Editing a minibinder against CoA pyrophosphatase

The target is CoA pyrophosphatase from Gammaproteobacteria.

Target sequence: MMVSELINQAAVMVLLSEGPSGERVLLTRRAEHLNQHAGEIALPGGKWEPADPDLLTTALRETHEEVGIPPWKVEVLGTLPAAYTRRGVKVTPYIGRVAHDVELVANLEELDEMFWIPIEFLKQDKRKRTDRYQHLGKVFWAPAYVYEQHLVWGFTARVLVELLRVHYGVVLQAPEGAC

Starting minibinder: MTVEEFLERYENEELREKLREALEAVREARERGDELSEDEIAERLHDEASKDLPHVAIRAALSFRRLARLVLEER

Predicted complex (target, then binder):
Amino acid sequence: MMVSELINQAAVMVLLSEGPSGERVLLTRRAEHLNQHAGEIALPGGKWEPADPDLLTTALRETHEEVGIPPWKVEVLGTLPAAYTRRGVKVTPYIGRVAHDVELVANLEELDEMFWIPIEFLKQDKRKRTDRYQHLGKVFWAPAYVYEQHLVWGFTARVLVELLRVHYGVVLQAPEGAC
Amino acid sequence: MTVEEFLERYENEELREKLREALEAVREARERGDELSEDEIAERLHDEASKDLPHVAIRAALSFRRLARLVLEER
């Protein structure tokens, strides 16, 4: 039993769907009334709870609660490397596929907006800026993108870099000296 | 594979009983002439299991469409 290993960990769901211009990924905008990260663009997900037997359960539970997609409509494809938030929370991203016409139901207590971003937009790598940050003595990086007035940056953007690399085989150019 | 063989893959006995009960209700509805889709059956399984076992039901629900398909393939 590894319950102590999951304390202060989180999971997010990278939801892929077929869209009009190819595959797309679901993002949310956090509700403005939240205590932390209000208004930021995020992936569905949240912190592990003791009743969750694993982080995949966390990702699926939070996805259902936040965007209305029940677990049985998600085809789980795998994971991406864990990443860390600015506050040092270890987050494991899971990749899931849903139908092109999946119904989304926003939980307005958690988010203000949901939107799809085309994978082809991400591949174009039209960065507004490139952010660098340190973790465990290494320099990492994330791009900042603007998509239809949404600023996608920080942890969320880093996960998308890893999605392109691991799932799509597309390696975006890192700044010099960064991982 | 049969429904019962598939149910034995779940380790949680209470979950297996909940799913068995839900599947019997599905069979009765079909005998009355109701046409239920895989998705409708999966939703019923999830709803029933979630009443008492919400986190176990979440994890198990990944396979509920397969279980629904098996019951639909019965005579």
């Amino acid at each position: 039993m590894m319950v102590s290993e999951l304390i202060n960990q989180a999971a997010v769901m990278v939801l892929l769907s077929e869209g009009p211009s190819g595959e797309r990924v679901l993002l949310t905008r956090r509700a403005e009334h939240l205590n932390q990260h209000a208004g930021e663009i995020a992936l569905p997900g949240g912190k592990w709870e003791p009743a969750d037997p694993d982080l995949l359960t966390t990702a699926l539970r939070e996805t259902h609660e936040e965007v209305g997609i029940p677990p049985w409509k998600v085809e789980v494809l795998g994971t991406l490397p864990a990443a860390y938030t600015r506050r040092g929370v270890k987050v494991t991203p899971y990749i899931g596929r849903v139908a092109h016409d999946v119904e989304l139901v926003a939980n307005l207590e958690e988010l203000d907006e949901m939107f799809w971003i085309p994978i082809e937009f991400l591949k174009q790598d039209k960065r507004k800026r490139t952010d660098r940050y340190q973790h465990l003595g290494k320099v990492f990086w994330a791009p900042a993108y603007v998509y239809e007035q949404h600023l996608v940056w920080g942890f969320t953007a880093r996960v998308l870099v890893e999605l392109l690399r691991v799932h799509y085989g597309v390696v975006l150019q890192a700044p010099e000296g960064a991982c | 594979m049969t429904v019962e063989e598939f149910l034995e893959r779940y380790e949680n006995e209470e979950l297996r009983e909940k799913l068995r009960e839900a599947l019997e209700a599905v069979r009765e509805a079909r005998e009355r002439g109701d046409e239920l889709s895989e998705d409708e059956i999966a939703e019923r399984l999830h709803d029933e299991a979630s009443k008492d076992l919400p986190h176990v039901a979440i994890r198990a629900a990944l396979s509920f469409r397969r279980l629904a398909r098996l019951v639909l393939e019965e005579r």

Every structure and effect on binding described here comes from computation, not experiment.

After L62A, the binder is predicted to hold the target far more loosely than the starting design does. Leu62, on binder helix 4, rests against the target's Leu60 and Val76. Alanine is probably too short to reach this hydrophobic pair, and the mutant has no reliable binding position.

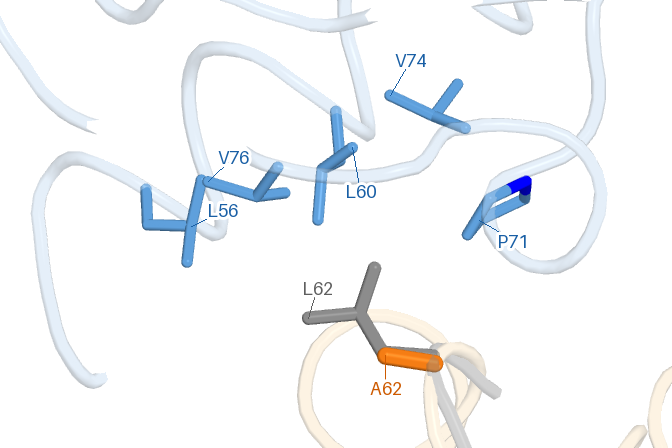
L62A laid onto the earlier pose, with the old side chain gray, the new one orange, and target residues including Leu60 and Val76 blue. These views use one predicted model apiece and draw its polar contacts as dashes; the discussion ignores those that don't recur across predictions.

D39S+H55Q+I58R badly hurts predicted binding. In the starting binder, Asp39 grazes target Trp72, His55 hydrogen-bonds to target Asp52, and Ile58 lies against target Thr57, Leu60 and Arg61. Placing a second positive charge near that arginine may be the problem, but the three edits cannot be separated.

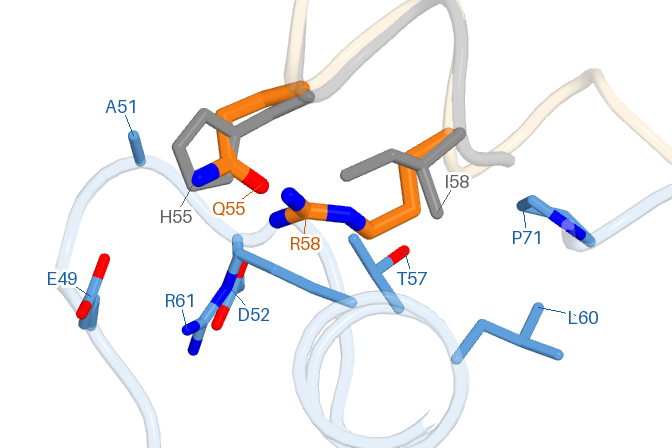
I58R and H55Q overlaid on the earlier pose, near target Asp52, Leu60 and Arg61.

For R27E+D34E, predicted affinity rises, and this mutant becomes the current lead. Binder position 27 is on helix 2 and position 34 is in a loop. Neither keeps contact with the target before or after, so contacts do not explain the gain.

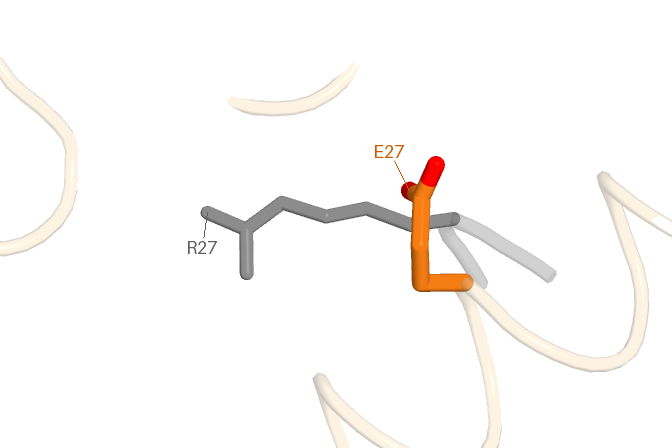
R27E, with no target residue close enough to draw.

Modelled with the target, D39N+A42I+R65Y appears to be a much weaker binder than the current lead. The binder's Ala42 and Arg65 both lie against target Trp72, which binder Asp39 just brushes. A branched isoleucine or a rigid tyrosine might fit poorly around that ring, though the mutant's placement is too uncertain to tell.

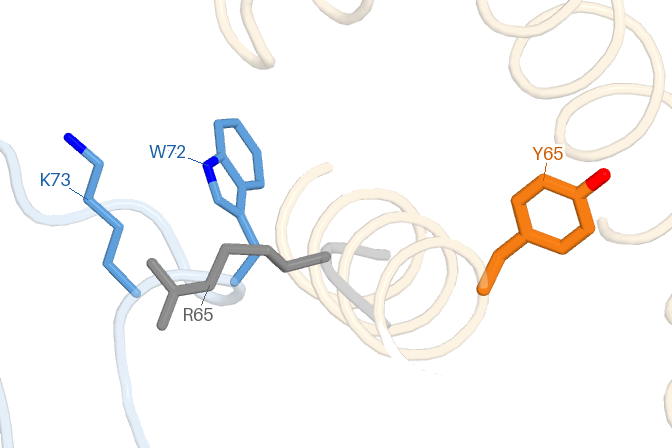
R65Y overlaid on the earlier pose, beside target Trp72 and Lys73.

Calculations on H46L+R59I suggest far poorer binding. Binder His46 touches target Trp72, while binder Arg59 forms a salt bridge with target Asp54 and leans on target Leu56. The edits remove a ring at one site and a positive charge at the other, and either loss could explain why no convincing complex emerges.

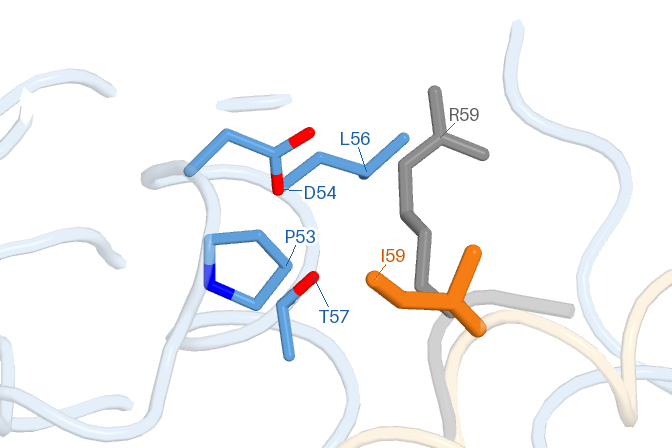
R59I with target Asp54, Leu56 and Thr57.

For E43P+I58K+R59L, the computed strength of binding shrinks sharply. Proline may distort binder helix 3 where Glu43 meets target Trp72, lysine puts a charge near target Leu60 and Arg61, and leucine cannot keep the salt bridge to target Asp54. Any of these could unsettle the complex.

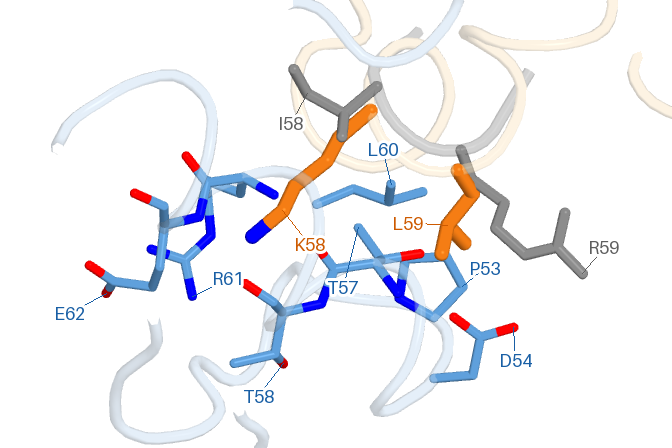
I58K and R59L overlaid on the earlier pose, near target Asp54, Leu60 and Arg61.

After H46Y, the binder is predicted to grip the target far more tightly than the current lead does, and the edit is kept. His46, on binder helix 3, reaches only target Trp72, whereas tyrosine also meets target His64 and Pro71. The binder's Asp39 and Ala61 now settle against the tryptophan too. The larger aromatic ring seems to cover more of this patch of ring-shaped side chains and to seat its neighbours better.

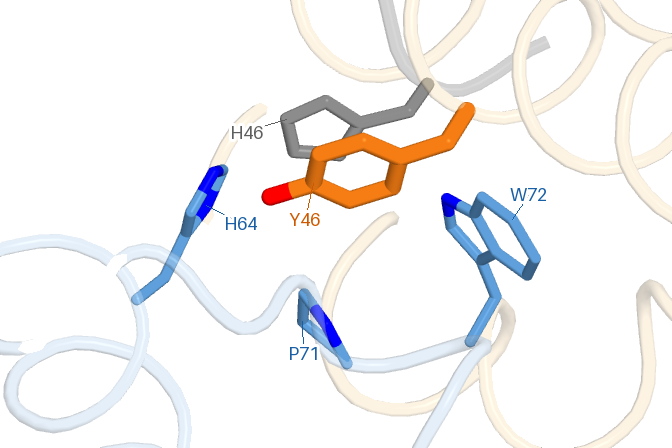
H46Y with target His64, Pro71 and Trp72.

N12P hurts predicted binding and is dropped. This binder loop position has no lasting target contact as either residue, yet binder Tyr46 loses its contact with target Pro71. Proline restricts the backbone, so it may shift the helices from a distance.

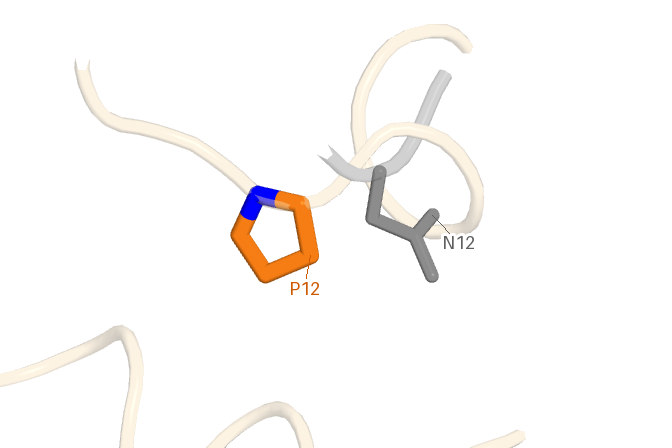
N12P, with no target residue near enough to show.

For Y46R, predicted affinity falls far below that of the current lead. Binder Tyr46 spans target His64, Pro71 and Trp72, and with arginine there the binder finds no dependable fit. Length alone is apparently not enough, as a flexible, charged chain lacks the broad aromatic face.

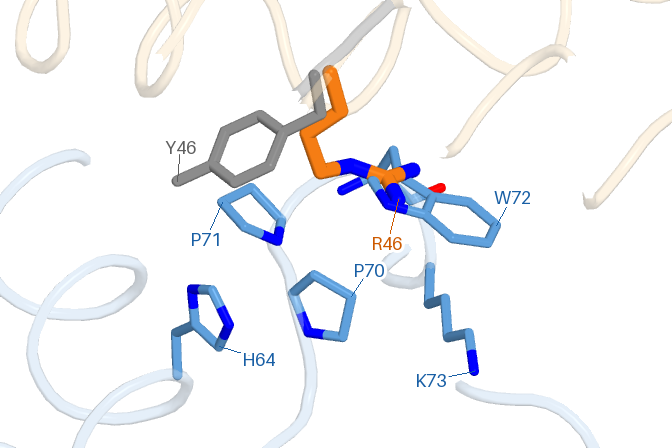
Y46R overlaid on the earlier pose, near target His64, Pro71 and Trp72.

The modelled E43D+R59H+R65M mutant looks like a much weaker binder. The binder's Glu43 and Arg65 both touch target Trp72, and the edits shorten one and neutralize the other. Histidine, short and mostly uncharged, is also unlikely to replace binder Arg59 in the salt bridge to target Asp54. Each edit's share is unknown.

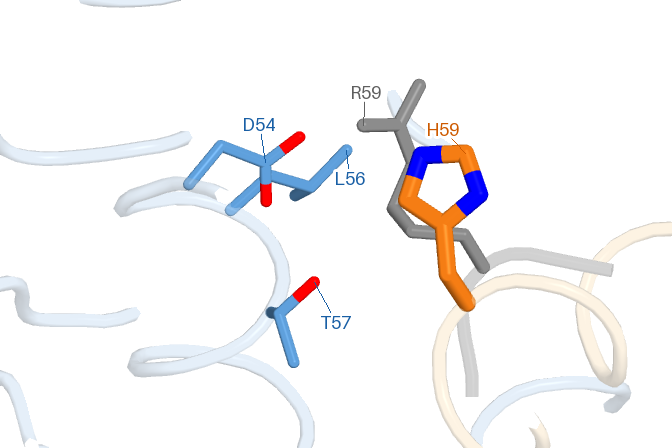
R59H with target Asp54, Leu56 and Thr57.

Calculations on D39S+A42L+R65M point to far poorer binding. All three original binder residues press against target Trp72, and the mutant cannot be placed with confidence. Adding hydrophobic side chains around a tryptophan sounds helpful, but shape may matter more here than greasiness.

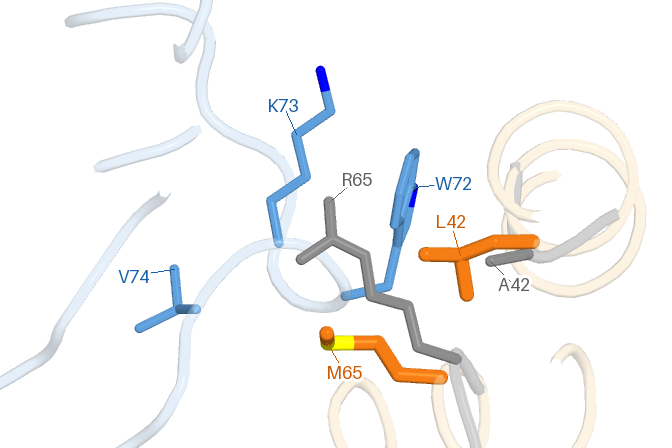
R65M and A42L overlaid on the earlier pose, beside target Trp72, Lys73 and Val74.

For L7I+R30Y+E40D, the predicted strength of binding grows, and all three edits join the current lead. They sit on binder helices 1, 2 and 3 respectively, and neither the old nor the new residues engage the target consistently. The contacts offer no explanation, and no single edit can take the credit.

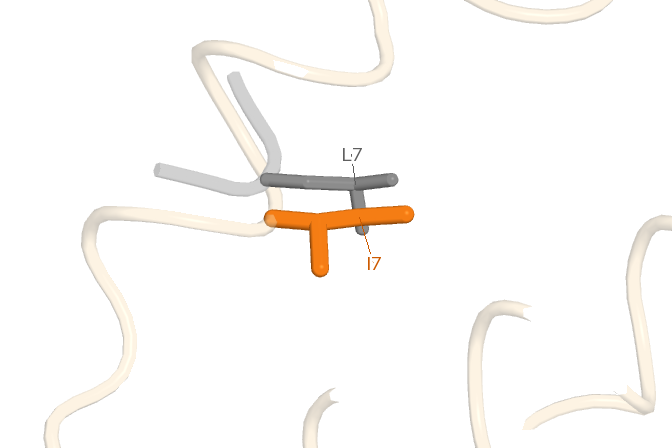
L7I, with no target residue within drawing range.

After H55Q+F64L+R65Y, the binder is expected to hold on far more loosely than the current lead. Binder His55 touches target Ala51 and hydrogen-bonds to target Asp52, while binder Phe64 skims target Trp72 and binder Arg65 lies against it. The mutant has no trustworthy bound structure, and the trouble could lie at either patch.

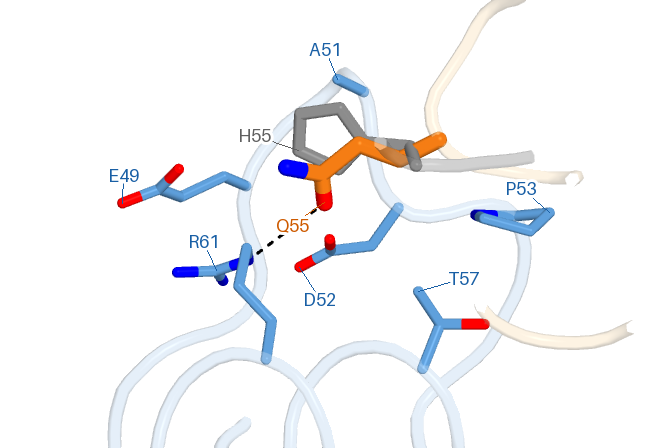
H55Q with target Glu49, Ala51 and Asp52.

A42E, evaluated alone, severely hurts predicted binding. Ala42 on binder helix 3 sits against target Trp72 with only a methyl group for a side chain. Glutamate is charged and larger, and since the isoleucine and leucine mutants also fare badly, limited room is a plausible common cause.

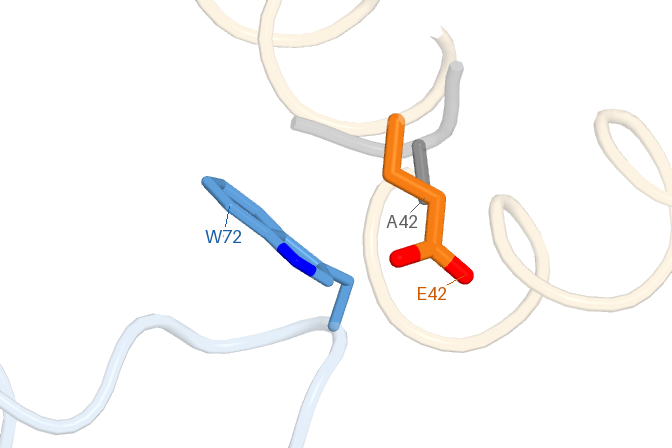
A42E beside target Trp72.

For Y46S+R65Q, computed affinity falls steeply. In the current lead, Tyr46 covers target His64, Pro70, Pro71 and Trp72, a surface that serine is presumably too small to span. Swapping binder Arg65 for glutamine may cost further contact with the tryptophan.

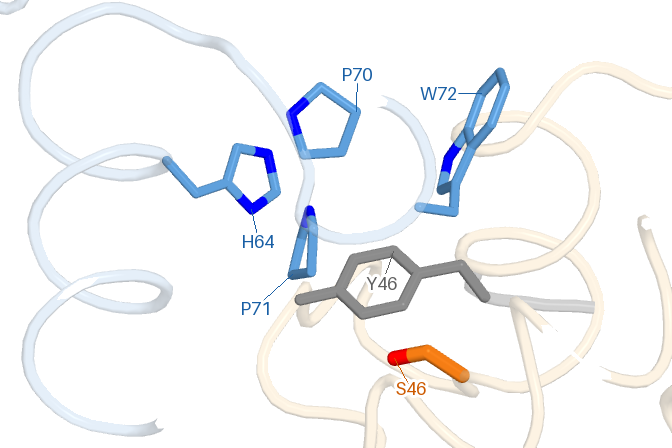
Y46S overlaid on the earlier pose, near target His64, Pro70, Pro71 and Trp72.

Modelled in the complex, Y46F+H55R seems to bind about as well as the current lead, which stays in place. Phenylalanine keeps the contacts with target His64, Pro71 and Trp72, though not Pro70, suggesting that the ring matters more than tyrosine's hydroxyl. Binder Arg55 forms salt bridges with target Glu49 and Asp52 but comes close to the positive target Arg61, and binder Arg65 gains contact with target Lys73. These gains and costs may cancel.

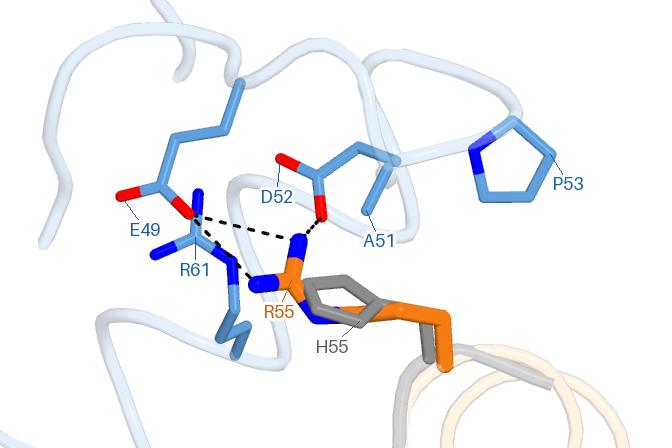
H55R with target Glu49, Asp52 and Arg61.

Calculations on A42P+R59K+R65F suggest much poorer binding. Two edits replace binder residues that touch target Trp72, and the proline may also disturb binder helix 3. Lysine keeps the charge of binder Arg59 but may not reproduce its reach across target Asp54, Leu56 and Thr57. With no reliable complex, the cause stays open.

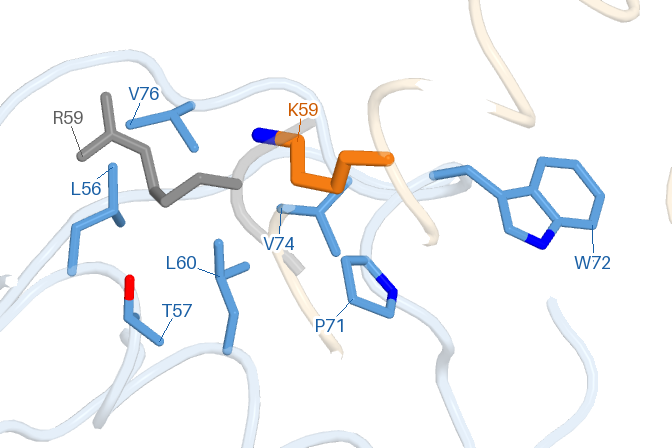
R59K overlaid on the earlier pose, with target residues including Leu56, Thr57 and Leu60.

The best design overall carries L7I+R27E+R30Y+D34E+E40D+H46Y. It is predicted to bind far better than the starting design, and its interface is modelled with confidence.

Final sequence: MTVEEFIERYENEELREKLREALEAVEEAYERGEELSEDDIAERLYDEASKDLPHVAIRAALSFRRLARLVLEER

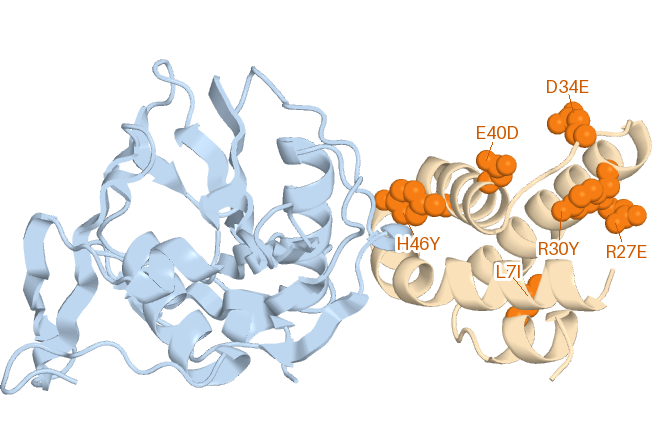
The final complex, with the target pale blue, the binder pale orange, and side chains that differ from the start as orange spheres.

The predictions favor a binder that surrounds the target's Trp72, here using Asp39, Ala42, Glu43 and Tyr46 from helix 3 and Ala61 and Arg65 from helix 4. Single edits support a small residue at binder position 42 and a large aromatic one at 46, where tyrosine reaches target His64, Pro70 and Pro71 and phenylalanine may also serve. They likewise support a sizeable hydrophobic residue at binder position 62, facing target Leu60 and Val76.

Less directly, since the evidence comes from combined edits, the predictions favor keeping the binder's hydrophobic Ile58 against target Leu60, its Arg59 paired with target Asp54, its Arg65 beside target Trp72, and histidine or perhaps arginine at its position 55 for target Asp52. They argue against bulk or charge at binder position 42, losing the ring at 46, trimming 62, and proline in the loop at 12 or, less certainly, within helix 3.